Biochemist: The site combines an acidic stretch, basic side chains and a strand with exposed backbone and hydrophobic residues. How does an antibody satisfy all of that? The target is an NFACT RNA-binding domain-containing protein from Candidatus Protochlamydia amoebophila.

Target sequence: MSSSKSCRTITKKQLPYREFLSSTNTKIWVGKNDKGNDWMTFALAKGSDWWLHTQDVPGSHIVIRTKKGQDPDEETLADAMQLALYNSKAKVRQEAEICMTQRKYLSRMGKNQLGKVQISKHRSVWIRFDLERYQAILKRQKLTNN

Starting Fv: VH: QVQLVQSGAEVKKPGSSVKVSCKASGGSLSNNVVSWVRQAPGQGLEWMGWIIFRNGKTNYAQKFQGRVIITADESSNTAYMELNSLKSEDTAVYYCAKSGPFFKTSRSITGFLEMSIWGQGTMVTVSS VL: DIVLTQTPLSLPVSLGDQASISCRSSQSLLDSDGDTWLHWYLQKPGQSPKLLIYKVSNRKSGVPDRFSGSGSGTDFTLKISRVEAEDLGVYFCSQNGKSNRFTFGAGTKLELK

This is the structural model for those sequences.
């Protein structure tokens, strides 16, 4: 692969994440794989962005793109938690504990552990899958991709 | 979008009980807290209590402790508020409101408890 | 329980005026995680209350930017930069601070002079 990383043009297919919109038009990113999770979380996300992941279960990193000086609203958090659950190994159980924090409280575990993080401060919420909410997220994504 | 639809207006006699329902559509309440708030005619808002929908845990305002029972039925996506031993001063509009998500923290339960979505209200009139 | 004191209780205005409503808490509303659980609601005549601002300064989606919230600790303010007819009604501050028990201020009626 080319050694010139700074000259790379990123196409939609090459982004490390999929992008969704919350019901209140906030951007939510879902990491595509371990490398994508790491790149999205540590290179692209801002310190004030929110990060979500299933507790003790493999899954995608979820990033909420928050406006500086604002917290995500309830509906955006609810949408992001559904995406975290659906894009995890907990999907089959239709319930999970979701860990969440701001990006600034995360650090990498190490180079040999791409996509794994250390967390200095977090909260957790136990949730169940909400089919109607999830379907609405997908509909919004389809409309924005047209 | 979640919408909360409450049961209809009621006229009750002193000493009786009332049970108001609050049904959600457009999404599950399983991940939410439901609060009950009342407003006497010409008065301000008075919080009565909340319930964590999924596990039935409640928190009641001290004024209503012993008279109010808040319940949830996950299968019907409906919360209920029952107020016993009604008095004329219980005449009010009763609102349900949805909050969440809630967090587990050092305070046990916390989170986004602001009441983001409200029902239309249920008028309860207590008169002889 | 935490007491919220709103001032003024009545605020007569002309359309286009700036309006300012104060809410004072009997205890700090800052939690150990750095969050402040102070919210503002508007109740228009004949309607349910609607959330305007959550956690001091965050506008709910659809709330015009002429509304702003500020404050810390025990002192909070809601401002309307240019009052419009649709802004008339009763404003309530509310908290769900350290005890997870809600209280409301008494309300401030925003009304035309």
């Amino acid at each position: 692969m080319s050694s010139s990383k700074s000259c790379r043009t990123i196409t939609k297919k090459q982004l490390p994440y999929r992008e969704f919109l919350s019901s209140t038009n906030t951007k939510i990113w879902v990491g595509k794989n371990d490398k994508g999770n790491d790149w999205m979380t540590f290179a692209l996300a801002k310190g004030s962005d929110w990060w979500l992941h299933t507790q003790d279960v493999p899954g995608s990193h979820i990033v909420i793109r928050t406006k500086k000086g604002q917290d995500p609203d309830e509906e955006t958090l609810a949408d992001a938690m559904q995406l975290a659950l659906y894009n995890s190994k907990a999907k089959v159980r239709q319930e999970a504990e979701i860990c969440m924090t701001q990006r600034k409280y995360l650090s990498r575990m190490g180079k040999n552990q791409l996509g794994k993080v250390q967390i200095s401060k977090h909260r957790s919420v136990w949730i169940r899958f909400d089919l109607e909410r999830y379907q609405a997220i997908l509909k919004r994504q389809k409309l924005t991709n047209n | 979008q979640v919408q909360l639809v409450q049961s209809g207006a009621e006229v009750k006699k002193p000493g009786s009980s009332v049970k108001v329902s609050c049904k959600a559509s457009g999404g599950s309440l399983s991940n939410n807290v439901v609060s009950w708030v009342r407003q006497a005619p010409g008065q301000g808002l008075e919080w009565m209590g909340w319930i964590i929908f999924r596990n039935g845990k409640t928190n009641y305002a001290q004024k209503f402790q012993g008279r109010v029972i808040i319940t949830a039925d996950e299968s019907s996506n409906t919360a209920y508020m029952e107020l016993n031993s009604l008095k004329s001063e219980d005449t009010a509009v009763y609102y349900c409101a949805k909050s969440g998500p809630f967090f587990k923290t050092s305070r046990s339960i916390t989170g986004f408890l602001e009441m983001s979505i409200w029902g239309q209200g249920t008028m309860v009139t207590v008169s002889s | 329980d935490i007491v919220l004191t709103q001032t003024p209780l009545s605020l007569p205005v002309s359309l286009g005026d700036q309006a300012s409503i104060s809410c004072r808490s009997s205890q700090s509303l800052l939690d150990s995680d750095g969050d402040t659980w102070l919210h503002w609601y508007l109740q228009k005549p004949g309607q349910s209350p609607k959330l305007l601002i959550y956690k001091v300064s965050n506008r709910k989606s659809g709330v015009p930017d002429r509304f702003s919230g500020s404050g810390s600790g025990t002192d909070f303010t809601l401002k309307i930069s240019r009052v419009e007819a649709e802004d008339l009604g009763v404003y309530f501050c509310s908290q769900n601070g350290k005890s997870n028990r809600f209280t409301f201020g008494a309300g401030t009626k925003l009304e035309l002079k």

Structural biologist: Every structure and verdict here comes from computed interfaces, with no affinity measured. Numbering runs sequentially along each chain. Antibody residues carry VH or VL, and unlabelled residues are the target's.

Biochemist: What do VH N31D and P101L do to the starting design?

Structural biologist: Predicted affinity falls sharply. VH Asp31, in CDR-H1, still rests against Ile127 but loses asparagine's hydrogen bond to the Arg128 backbone, perhaps because a carboxylate cannot donate one. In CDR-H3, VH Leu101 keeps proline's contact with Met81 but leaves Val125. Either swap could be responsible.

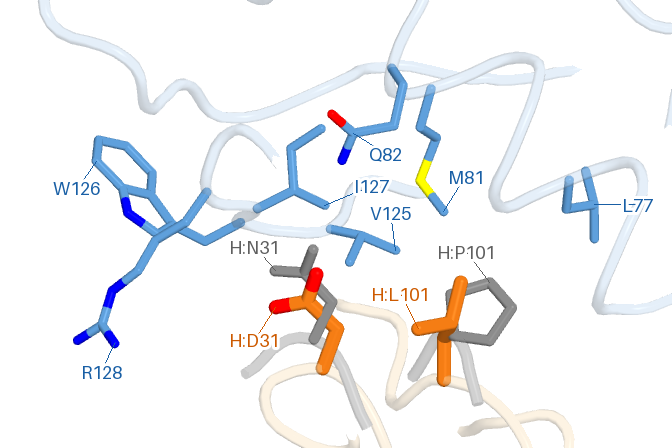
VH N31D and P101L near Met81, Val125, Ile127 and Arg128, with old side chains gray, new ones orange and target residues blue. Dashes in these pictures mark polar contacts in a single prediction; a bond that most other predictions lack is treated as absent in the text.

Biochemist: And VH S28P with K98T?

Structural biologist: That variant comes out far behind in the prediction, with no reliable pose. Originally, the VH Ser28 backbone hydrogen-bonds to Asp130, and VH Lys98 forms salt bridges with Glu74 and Glu75. Proline has no backbone NH and threonine no charge, so both interactions are plausibly at risk.

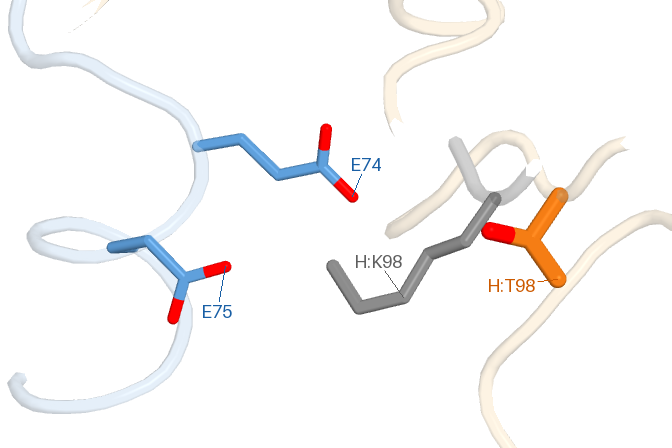
VH K98T beside Glu74 and Glu75.

Biochemist: What about VH N31G and K104Y?

Structural biologist: They are predicted to impair binding severely. Glycine removes the side chain that meets Ile127 and Arg128. VH Lys104 pairs backbone to backbone with Ser124, which tyrosine could also do in principle, but the modelled placement is too uncertain to tell.

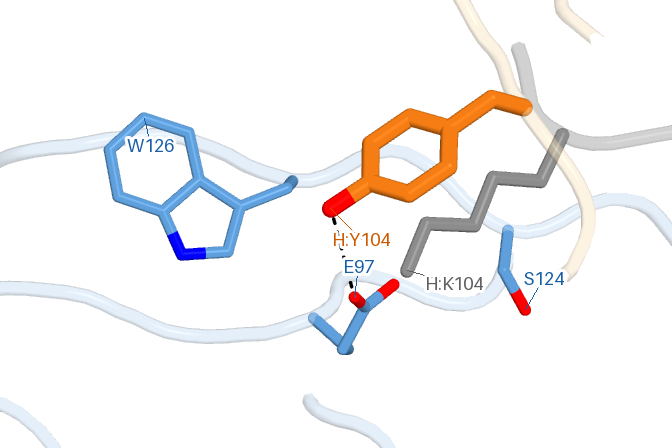
VH K104Y near Glu97, Ser124 and Trp126.

Biochemist: How do VL D33E and Y54D fare?

Structural biologist: Predicted affinity falls. In CDR-L1, VL Glu33 keeps the backbone hydrogen bond to Lys121 but loses aspartate's salt bridge with Arg123. In CDR-L2, VL Tyr54 lies against Pro72 and Asp73 and hydrogen-bonds to the backbone of Asp71 and Asp73. Aspartate gives that up and sets a negative charge near Asp71, probably a poor exchange.

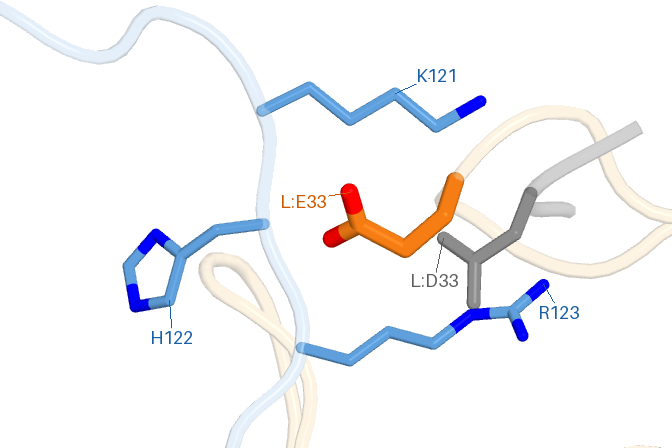
VL D33E beside Lys121, His122 and Arg123.

Biochemist: What happens with VH G26E and F103N?

Structural biologist: Predicted binding is about the same, so the start remains the working design. VH Glu26 brings a like charge near Glu132, which glycine only grazes. VH Asn103 trades phenylalanine's contacts with Met100, Arg123 and Val125 for Ser124, and backbone bonds to Asp130 and Ser124 disappear. The contacts don't explain why this costs so little.

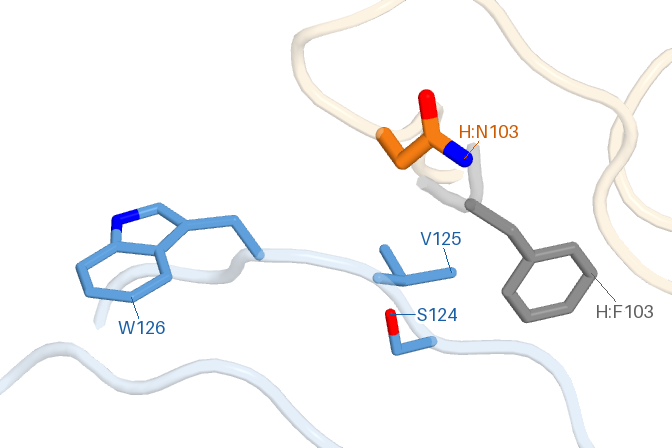
VH F103N near Ser124, Val125 and Trp126, with the old binder laid onto the new pose.

Biochemist: And VL D33R with N58I?

Structural biologist: These are predicted to diminish binding greatly, and no dependable pose emerges. Arginine puts a positive charge where aspartate pairs with Arg123, while isoleucine cannot make the side-chain hydrogen bond that VL Asn58 appears to offer the Asp71 backbone. Either could hurt.

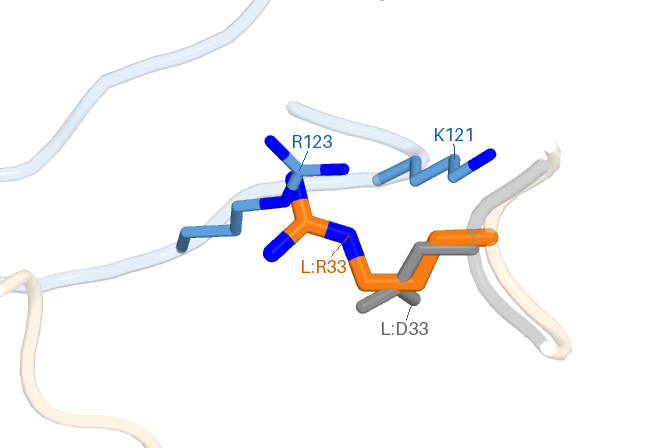
VL D33R near Lys121 and Arg123, with the variant laid onto the earlier design's pose.

Biochemist: What about VH N31W and K104V?

Structural biologist: Predicted affinity falls steeply, again without a trustworthy pose. Tryptophan may crowd the spot where asparagine meets Ile127 and Arg128, and branched valine may disturb the loop beside Ser124. Every swap at VH Asn31 so far has a partner, so its importance is only an inference.

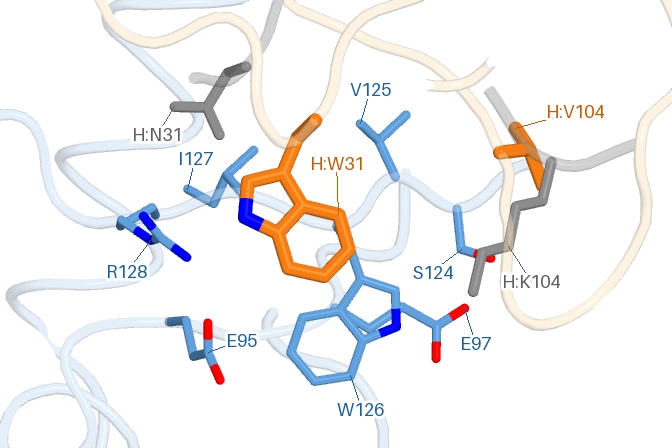
VH N31W and K104V near Glu97 and the stretch from Ser124 to Arg128.

Biochemist: How about VH G27K and F102I?

Structural biologist: The pair comes out far behind in the prediction, and its placement is unresolved. The VH Gly27 backbone hydrogen-bonds to Glu132, and adding a side chain might restrict that loop. VH Phe102 only brushes Ser124 and Val125, leaving little direct contact to lose.

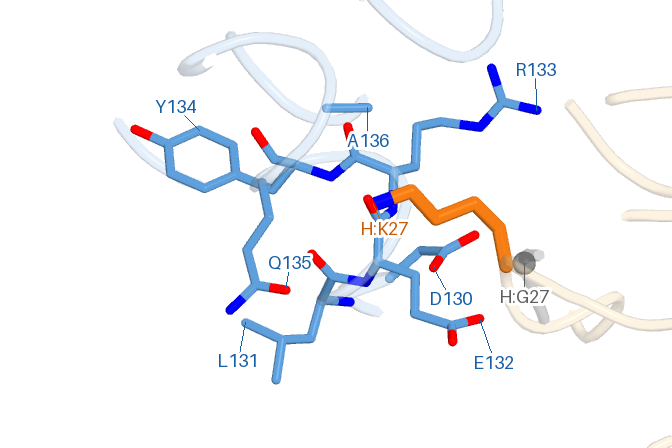
VH G27K near Asp130, Glu132 and Arg133, with the variant laid onto the earlier design's pose.

Biochemist: And VH S28R with VL N58E?

Structural biologist: They are predicted to impair binding. VH Arg28 keeps the backbone bond to Asp130 and leans against it. VL Glu58 retains a hydrogen bond to the Asp71 backbone and touches Gln70, but brings its charge close to Asp71, while VL Tyr54 loses its bond there. Repulsion may outweigh the extra packing.

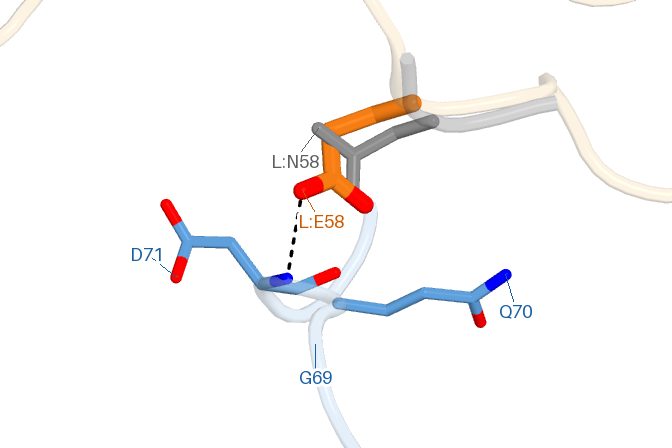
VL N58E beside Gly69, Gln70 and Asp71.

Biochemist: What do VH S99R and F102I give?

Structural biologist: A fall in predicted affinity. Both CDR-H3 positions stay marginal, and VH Arg99 forms no salt bridge with nearby Glu74. Elsewhere, VH Asn31 moves its hydrogen bond from Arg128 to Trp126, and VH Arg54 loses its own bond to Trp126, so the cost may be indirect.

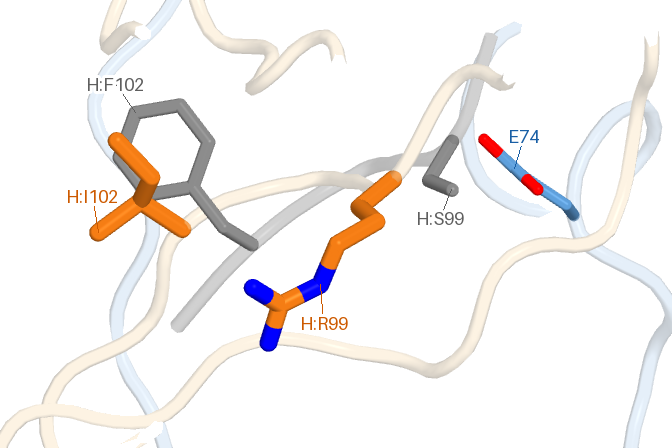
VH S99R and F102I, with target Glu74.

Biochemist: What about VH G27R and S28D?

Structural biologist: Predicted affinity falls a long way. Salt bridges from VH Arg27 to Glu75 and VH Asp28 to Arg128 replace the backbone bonds to Glu132 and Asp130. However, VH Arg27 approaches the like-charged Arg133, and VH Asn31 and VH Arg54 lose their hydrogen bonds to the strand. The new charge pairs apparently cannot compensate.

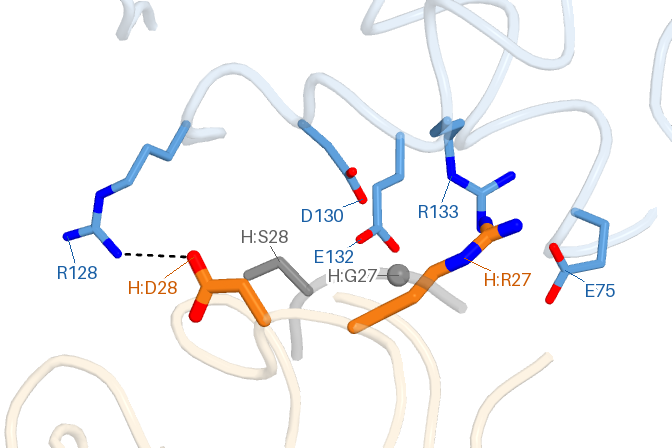
VH G27R and S28D among Glu75, Arg128, Asp130, Glu132 and Arg133.

Biochemist: And VH R54I with F102L?

Structural biologist: This variant comes out ahead in the prediction and becomes the working design. In CDR-H2, VH Arg54 lies against Trp126 and Arg128 and hydrogen-bonds to the Trp126 backbone. Isoleucine keeps only the Arg128 contact, but removing a positive charge beside that arginine may help. VH Leu102 just skims Val125, and VH Phe103 gains contact with Ser124. Neither swap can take sole credit.

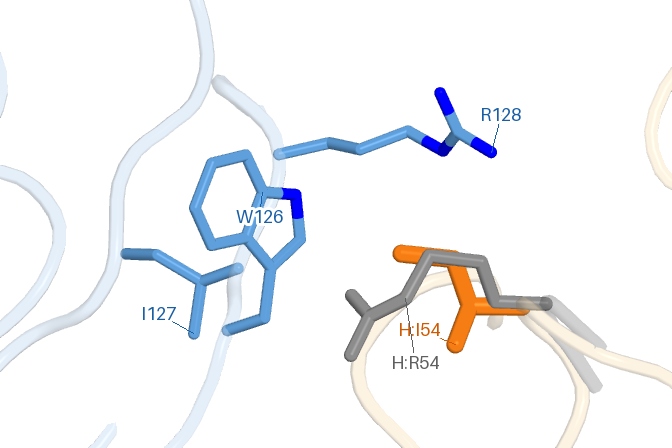
VH R54I beside Trp126, Ile127 and Arg128.

Biochemist: From there, what do VH I54M and R107S do?

Structural biologist: They are predicted to boost binding, and both carry forward. VH Met54 spreads across Trp126, Ile127 and Arg128, where isoleucine meets only Arg128, perhaps because a flexible nonpolar chain fits this surface. VH position 107 makes no lasting contact as arginine or serine, though it could act indirectly.

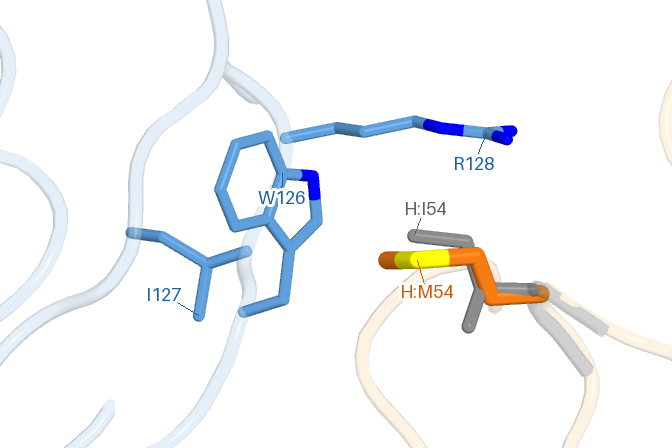
VH I54M against Trp126, Ile127 and Arg128.

Biochemist: And VH M54I with VL W37F?

Structural biologist: Predicted affinity is essentially unchanged, so the working design stays. VH Ile54 now reaches the same residues as methionine, which argues against methionine being special. In the framework, VL Phe37 loses tryptophan's faint contact with Arg123.

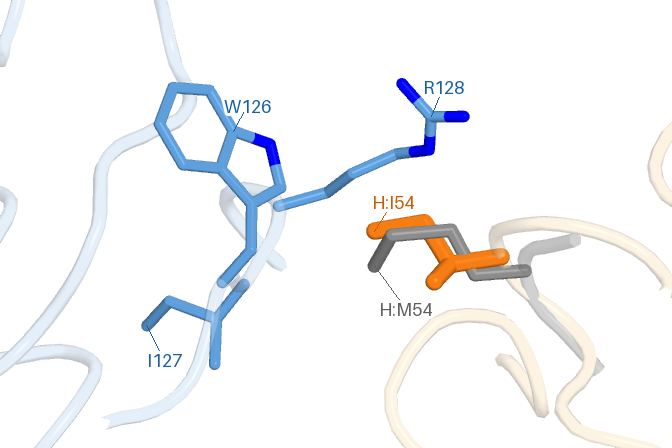
VH M54I against Trp126, Ile127 and Arg128.

Biochemist: What about VH S28P and K104P?

Structural biologist: They are predicted to diminish binding substantially. VH Pro28 touches Asp130 but loses the backbone hydrogen bond. VH Pro104 rests on Val125, giving up both the backbone pairing with Ser124 and the salt bridge lysine makes to Glu97 in the working design. Proline's missing NH could explain the lost hydrogen bonds.

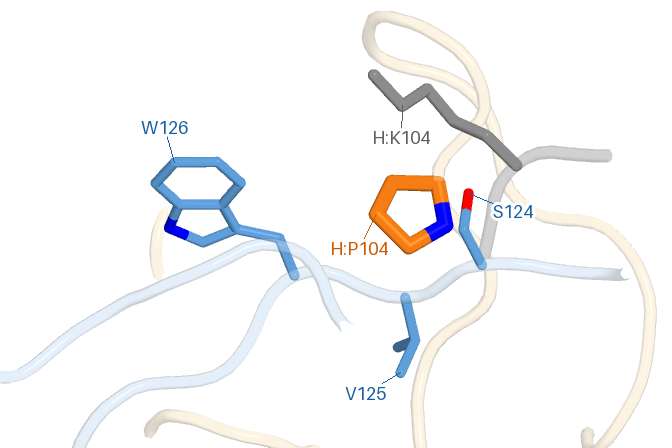
VH K104P near Ser124, Val125 and Trp126, with the old binder laid onto the new pose.

Biochemist: And VH T110R with VL S99D?

Structural biologist: These are predicted to improve binding and join the working design. Neither position, in CDR-H3 and CDR-L3 respectively, holds a steady target contact before or after. VH Phe112 gains Met100, while VH Phe103 leaves Val125 and VH Thr105 leaves Arg123. The loops may settle differently, but the contacts give no clear explanation.

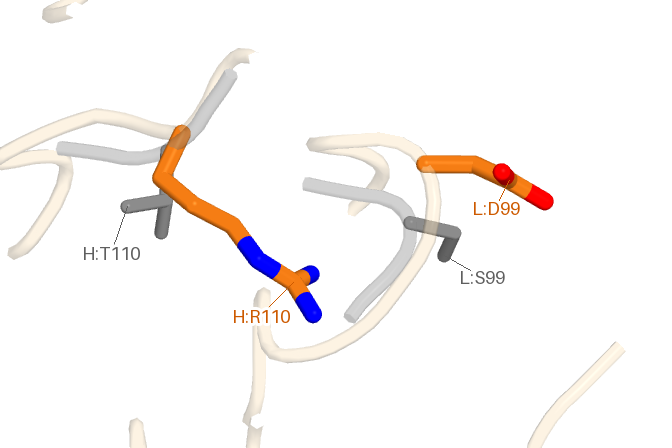
VH T110R and VL S99D, with no target residue close enough to draw.

Biochemist: Which design is best overall?

Structural biologist: That one, which comes out far ahead of the start in the prediction, with a confidently modelled interface. It carries VH R54M, F102L, R107S and T110R, plus VL S99D.

Final Fv: VH: QVQLVQSGAEVKKPGSSVKVSCKASGGSLSNNVVSWVRQAPGQGLEWMGWIIFMNGKTNYAQKFQGRVIITADESSNTAYMELNSLKSEDTAVYYCAKSGPLFKTSSSIRGFLEMSIWGQGTMVTVSS VL: DIVLTQTPLSLPVSLGDQASISCRSSQSLLDSDGDTWLHWYLQKPGQSPKLLIYKVSNRKSGVPDRFSGSGSGTDFTLKISRVEAEDLGVYFCSQNGKDNRFTFGAGTKLELK

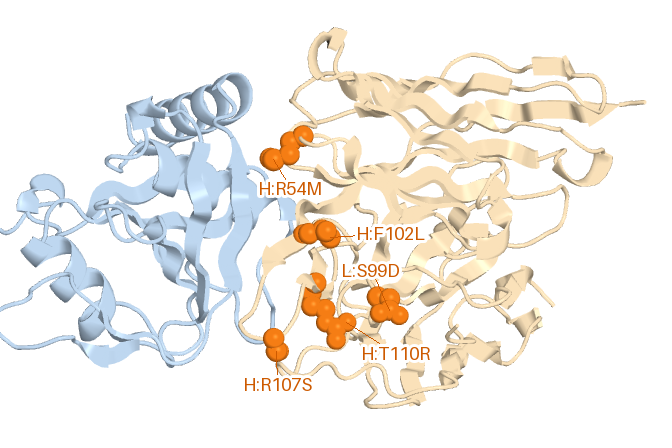
The final complex, with the target pale blue, the binder pale orange and side chains that differ from the start as orange spheres.

Biochemist: So what does this target want?

Structural biologist: Along the strand, the predictions favor an uncharged, nonpolar side chain at VH position 54, hydrogen bonding from VH Asn31 to the Arg128 backbone, and backbone pairing between VH Lys104 and Ser124. VH Phe112 covers Leu77, Met100 and Arg123, while VH Phe103 seems more negotiable.

The favored design also matches charges, with VH Lys98 at target Glu74 and Glu75, VL Lys55 at Asp71, VL Asp35 at Arg123 and VH Glu74 at Arg128. VL Tyr54 and VL Asn58 supply neutral hydrogen-bonding groups to the backbone around Asp71.

The predictions disfavor variants with new acids near Asp71, arginine at VL position 33, proline at VH positions 28 or 104, or long basic side chains at VH position 27. Because the swaps come in pairs, these preferences are inferred, and some predicted gains involve loop positions that make no steady contact with the target.